Mutating a minibinder against an Actinoplanes receiver domain

The target is a response regulator receiver domain-containing protein from Actinoplanes, possibly represented here by just one domain.

Target sequence: MTVNNGTAVDILLVQDDPAEALLLADELVTHKVVNKVQAAYDAPTALAYLNGTSPFGRPGTPDLVLLDVKLPGRDGRVILDRLRTLPAAQEVPVILLTDSPEAERILRQEQLPVQGYVAKPVDFACLMTIVRSIDSLGLQVLKSLDH

The starting minibinder has 94 residues: DDDEDLEFLASALPGFPPEARRDIIEFRRELRRELRRLGLPLDLLDRVFELFRAIAISARRTGDLDKAYRRFKKVYETALMIIERRAERRRRRR

Computed backbone of the complex, before any changes:
Amino acid sequence: MTVNNGTAVDILLVQDDPAEALLLADELVTHKVVNKVQAAYDAPTALAYLNGTSPFGRPGTPDLVLLDVKLPGRDGRVILDRLRTLPAAQEVPVILLTDSPEAERILRQEQLPVQGYVAKPVDFACLMTIVRSIDSLGLQVLKSLDH
Amino acid sequence: DDDEDLEFLASALPGFPPEARRDIIEFRRELRRELRRLGLPLDLLDRVFELFRAIAISARRTGDLDKAYRRFKKVYETALMIIERRAERRRRRR
Repeated sequence: MTVNNGTAVDILLVQDDPAEALLLADELVTHKVVNKVQAAYDAPTALAYLNGTSPFGRPGTPDLVLLDVKLPGRDGRVILDRLRTLPAAQEVPVILLTDSPEAERILRQEQLPVQGYVAKPVDFACLMTIVRSIDSLGLQVLKSLDH
Repeated sequence: DDDEDLEFLASALPGFPPEARRDIIEFRRELRRELRRLGLPLDLLDRVFELFRAIAISARRTGDLDKAYRRFKKVYETALMIIERRAERRRRRR
């Protein structure tokens, strides 16, 4: 509870499925893990949010990025590359959302600079296991879940 | 708040046919009415609006208004499912 009052976690959710986005955002907020979920349905919109270009006006500063690698027209690696070059965002943890355990296995071989992988449909318990393992997030999330 | 959300949607959707714009605005109003009718917290509306905002931003960038309308409707339908599940859980606890 106190985490949400002063240092709530902001999430950028990049994925194409609006039903999955709402279900996940609602689960995260209901369990008081996050303060805000910013959604982006394509890579250009996610990059505009991170860069602060129209219509956002200010660079977004998410604490965590949930990223579907299979976005329309361009894969999520463009977003990873941009995050690594943004001074305010280069340390932001990324969790990849994958279509299947098989897709996850293939992606792990690429050794992408991400903190974890979750197959869709996103299981909240699996997601929280990964989030708890991330140093920048772990203590705040643990306190929120215990209360 | 509701007025600010409706103003944003109106300004973000100038390319939509008038009837589609009215549907999208009414989706949010109907969700609010259902939550109030069932005595449920209104916090779901904030998440619905964030997703509506993201859909509008993508639609302006891509110009694909048919896909955007389908996404608005899907968020609305999913929100109705969430509302029903919350109402059922509350009834089971009484």

The site centres on a target helix with nonpolar Pro18, Ala19, Ala21, Leu22 and Leu23, along with nearby Tyr41 and the acidic Asp16, Asp26 and Asp42. The binder meets this surface with its helices 3 and 4. All structures and binding effects described here are computed, not measured.

1. T78F is predicted to destabilize the complex severely. Binder Thr78, on helix 4, rests against target Ala19, Leu22 and Leu23, whereas the phenylalanine variant has no reliable bound arrangement. The ring is probably too large for the space between the helices. The starting design remains the current lead.

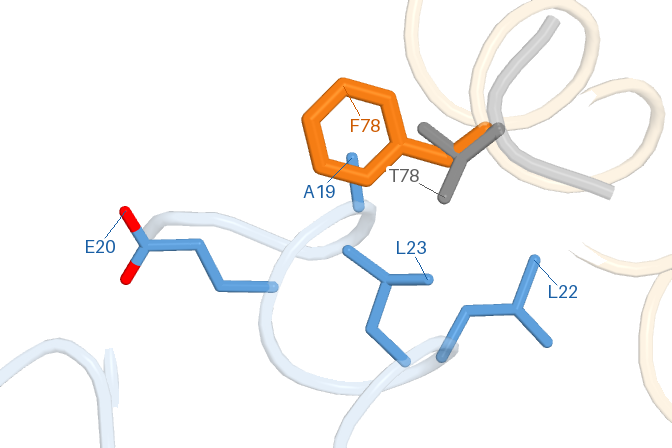
T78F beside target Ala19, Leu22 and Leu23, with the old side chain gray, the new one orange and target residues blue. Here and below, any dashes link polar atoms that lie close in one sampled model; the text goes by what most predictions agree on, which may be fewer bonds.

2. K74T is expected to enhance affinity and is carried forward. On helix 4, both lysine and threonine touch target Pro18 and Ala19, while elsewhere binder Arg47 loses contact with target Ala25. No new contact explains the gain, though a short, uncharged side chain may suit this nonpolar spot better.

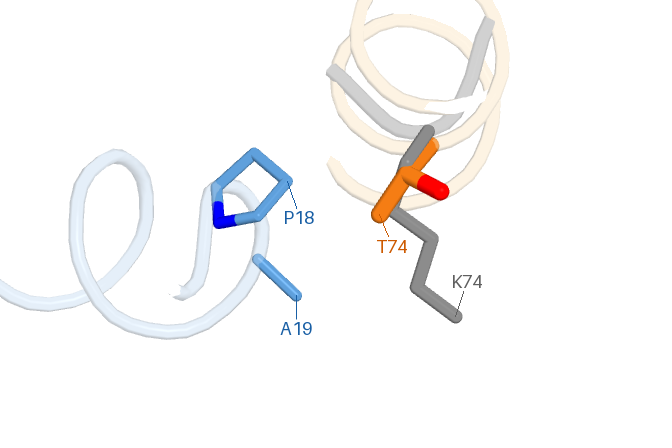
K74T with target Pro18 and Ala19.

3. With A79I, predicted affinity decreases sharply. Binder Ala79 on helix 4 only grazes target Leu22, and the isoleucine variant cannot be placed on the target with confidence. A branched side chain may crowd the interface or the binder's own core. Alanine stays.

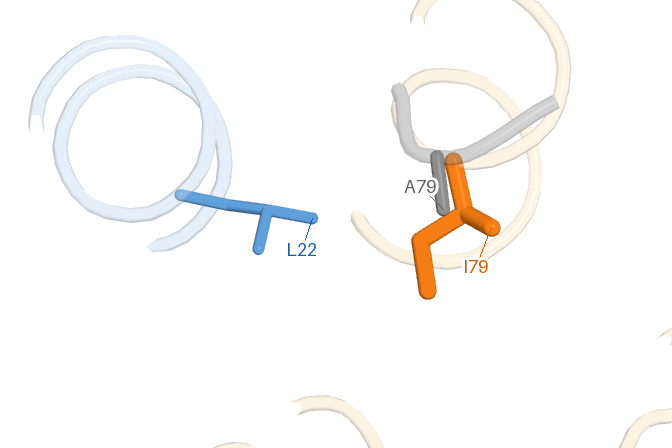
A79I next to target Leu22.

4. T78I is expected to reduce affinity greatly and is dropped. Isoleucine keeps threonine's contacts with target Ala19, Leu22 and Leu23. Binder Arg47 even regains target Ala25, and binder Arg71 hydrogen-bonds to the backbone of target Asp16. These contacts do not explain the loss, but together with T78F the result suggests that the position tolerates little extra nonpolar bulk.

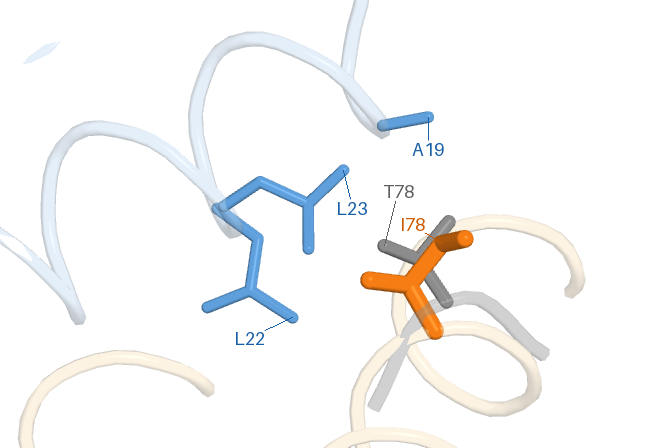
T78I among target Ala19, Leu22 and Leu23.

5. L51P/R71Y is predicted to destabilize the complex. On helix 3, binder Leu51 touches target Ala21 and Leu22, and proline trades Ala21 for Tyr41. On helix 4, binder Tyr71 keeps arginine's contact with target Pro18, loses Tyr41 and hydrogen-bonds to the Asp16 backbone. Binder Ile55 and Val75 gain contacts around target Pro18, but binder Val48, Ala54 and Ile55 lose others. Proline lacks the backbone hydrogen a helix needs and may distort helix 3, although this step cannot separate the mutations. The current lead stands.

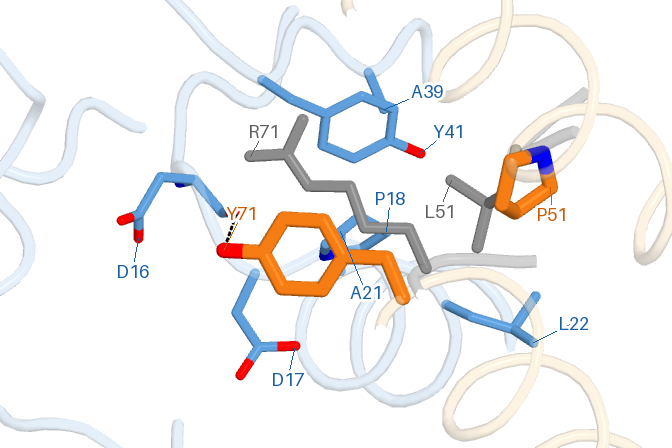
L51P/R71Y with target Asp16, Pro18, Ala21, Leu22 and Tyr41.

6. Predicted affinity decreases with I55M, so isoleucine is retained. Either side chain on helix 3 lies against target Tyr41, but binder Arg86 loses its hydrogen bond to target Thr30. Flexible methionine may also support the aromatic ring less firmly.

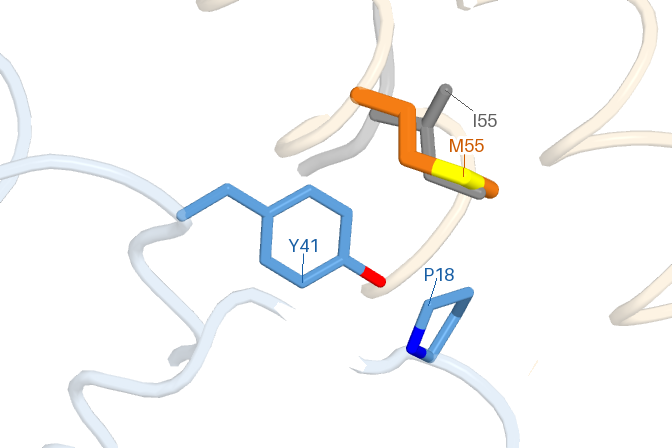
I55M near target Pro18 and Tyr41.

7. S58L/I82W is expected to reduce affinity steeply. In the current lead, binder Ser58 on helix 3 hydrogen-bonds to target Asp42, and binder Ile82 on helix 4 meets target Leu22, Leu23 and Asp26. The variant yields no dependable model of the complex and is discarded. Losing the hydroxyl, adding a bulky indole, or both could be responsible.

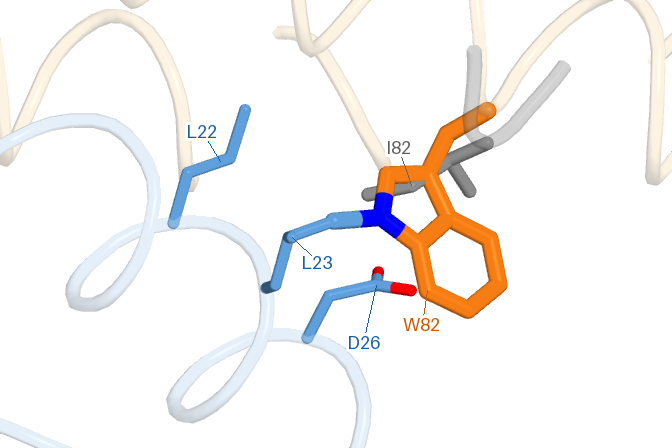
I82W facing target Leu22, Leu23 and Asp26.

8. For L51K/K67Q, the prediction is a strongly destabilized complex. Binder Leu51 covers target Ala21 and Leu22, while binder Lys67 on helix 4 scarcely reaches target Pro72. The new contacts cannot be assigned reliably. Burying a charge at position 51 is a plausible cause, but neither mutation is tested alone, and neither is kept.

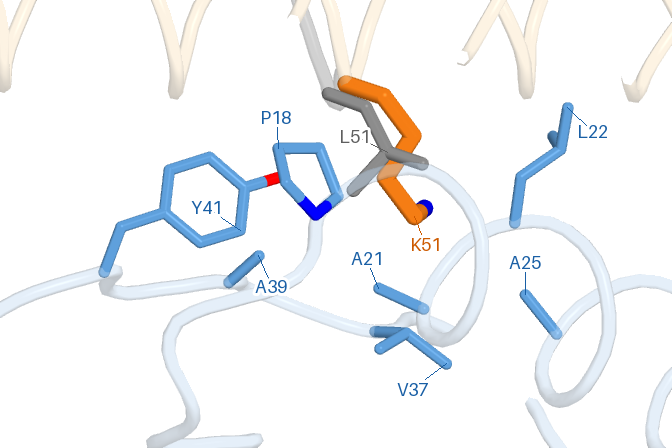
L51K with target Ala21, Leu22, Val37 and Ala39.

9. T78F/R85Y brings a large decrease in predicted affinity and is set aside. Binder Thr78 sits against target Ala19, Leu22 and Leu23, whereas binder Arg85, farther along helix 4, just brushes Leu23. No convincing binding mode emerges. T78F alone behaves similarly in step 1, so tyrosine apparently offers no rescue.

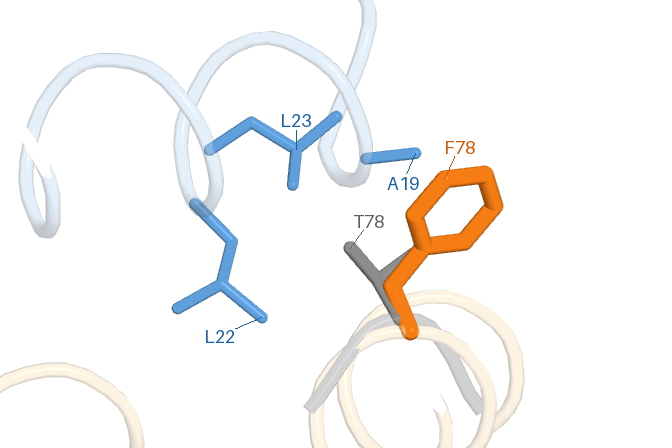
T78F alongside target Ala19, Leu22 and Leu23.

10. R71Y alone is predicted to stabilize the complex and joins K74T in the current lead. Tyrosine preserves arginine's contacts with target Pro18 and Tyr41, and adds packing against Asp16 and hydrogen bonds to its backbone and side chain. Binder Lys67 forms a salt bridge with that aspartate, and binder Leu44 and Arg47 reach target Asp26 and Ala25, respectively. A ring tipped with a hydroxyl seems well matched to this partly polar patch, which points to proline as the liability in step 5.

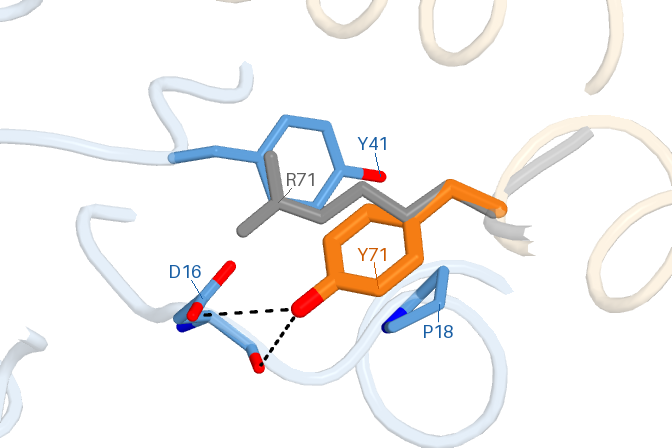
R71Y with target Asp16, Pro18 and Tyr41.

11. V75I leaves predicted affinity essentially unchanged. Valine and isoleucine both touch target Pro18 from helix 4, and the extra carbon finds no new partner. The current lead keeps valine.

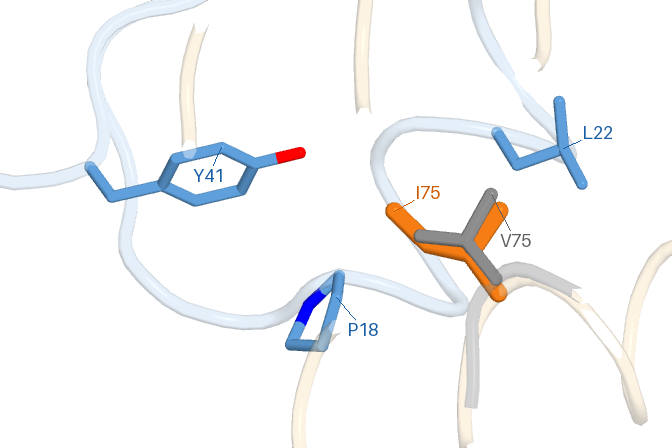
V75I near target Pro18, Leu22 and Tyr41.

12. A54G is predicted to destabilize the complex markedly. Binder Ala54 on helix 3 nestles against target Ala39 and Tyr41, while glycine only skims Tyr41. Target Asp16 also loses its salt bridge to binder Lys67 and its side-chain hydrogen bond to binder Tyr71. The methyl group probably both fills a small space and steadies the helix. Alanine is retained.

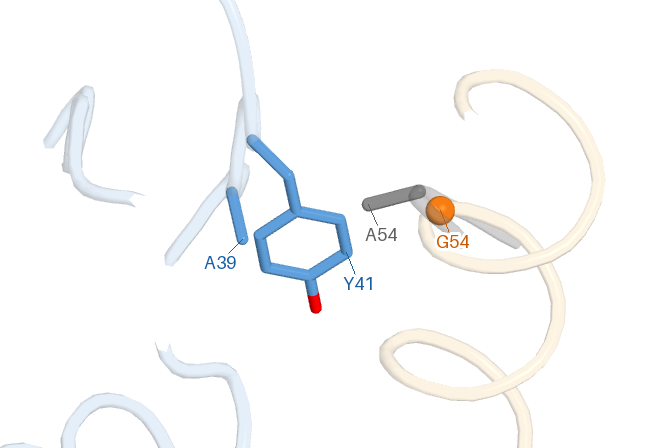
A54G opposite target Ala39 and Tyr41.

13. R61F is expected to have little effect on affinity. On helix 3, phenylalanine keeps arginine's contact with target Pro44 and adds Thr45. Binder Arg47 gains hydrogen bonds to target Asn35, and binder Arg85 a salt bridge to target Asp26. However, binder Leu44, Arg47 and Thr74 lose contact with target Asp26, Val29 and Ala19, respectively. Gains and losses may cancel, and the current lead is unchanged.

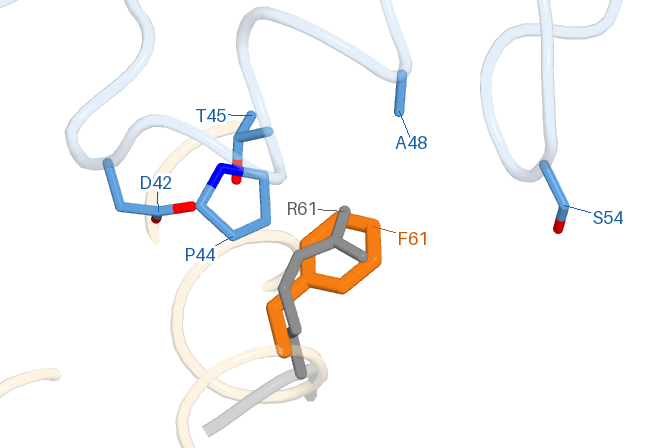
R61F with target Pro44, Thr45 and Ala48.

14. Predicted affinity decreases greatly with S58I. Isoleucine lies against target Tyr41 and Asp42 but cannot make serine's hydrogen bond to the latter. Binder Leu51 and Ile55 gain contacts, while binder Leu44 and Arg47 lose some. A nonpolar group likely leaves the carboxylate poorly satisfied, consistent with the leucine in step 7. Serine stays.

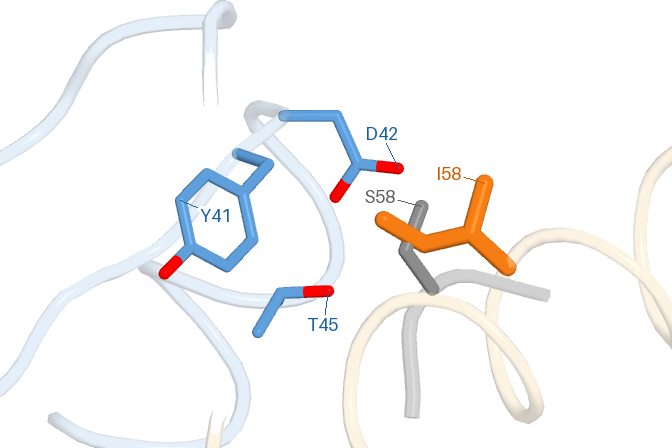
S58I beside target Tyr41, Asp42 and Thr45.

15. L44K is expected to reduce affinity by a wide margin and is not adopted. Binder Leu44 on helix 3 touches target Asp26, but lysine makes no lasting target contact despite its complementary charge. Leucine's packing, perhaps also within the binder, seems more useful than a possible salt bridge.

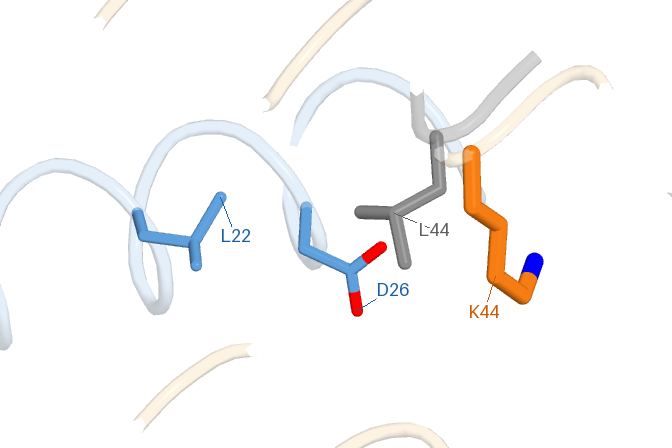
L44K with target Leu22 and Asp26.

16. With L51F/R61F, predicted affinity increases, and both mutations enter the current lead. Binder Phe51 keeps leucine's contacts with target Ala21 and Leu22 and extends to Val37 and Ala39 on the neighbouring strand. Binder Phe61 covers target Pro44, Thr45 and Ala48, where arginine meets only Pro44. Binder Arg47 gains a hydrogen bond to target Asn35, while binder Leu44, Arg47 and Val48 shed some packing. Because R61F alone is about neutral, the gain probably comes from Phe51's wider nonpolar reach, alone or in concert with Phe61.

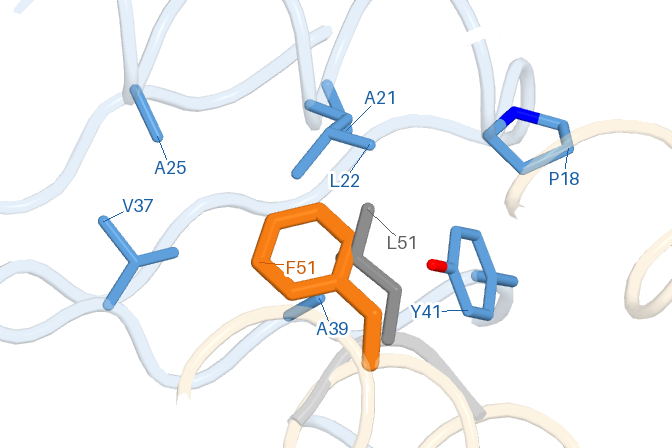
L51F among target Ala21, Leu22, Val37 and Ala39.

The best design overall carries L51F/R61F/R71Y/K74T. Its interface is modelled with confidence, and its predicted affinity is far above that of the start.

Final sequence: DDDEDLEFLASALPGFPPEARRDIIEFRRELRRELRRLGLPLDLLDRVFEFFRAIAISARFTGDLDKAYRYFKTVYETALMIIERRAERRRRRR

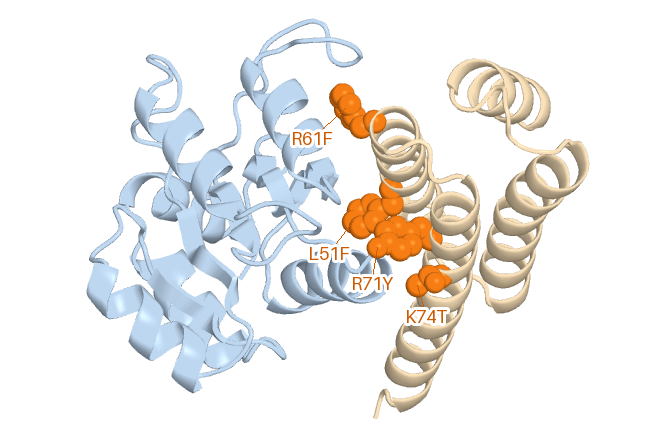
The final complex, with the target pale blue, the binder pale orange and the L51F/R61F/R71Y/K74T side chains as orange spheres.

Against this target, the predictions favor a closely fitted nonpolar centre with polar partners for the surrounding acids. On binder helix 3, that means an aromatic ring at 51 spanning the target's helix and strand, Ala54 and Ile55 against target Tyr41, and a hydroxyl at 58 for target Asp42. Binder Ile57 covers target Thr45, Pro55 and Phe56, and position 61 accepts arginine or phenylalanine. On helix 4, they favor Tyr71 for target Asp16 and Pro18, compact threonines at 74 and 78, Ile82 against target Leu22 and Leu23, and Arg86 paired with target Asp26.

The predictions disfavor larger nonpolar residues at binder positions 58, 78 and 79, glycine at 54, methionine at 55 and lysine at 44. Proline and lysine at 51 also look unfavorable, though that evidence comes only from paired mutations.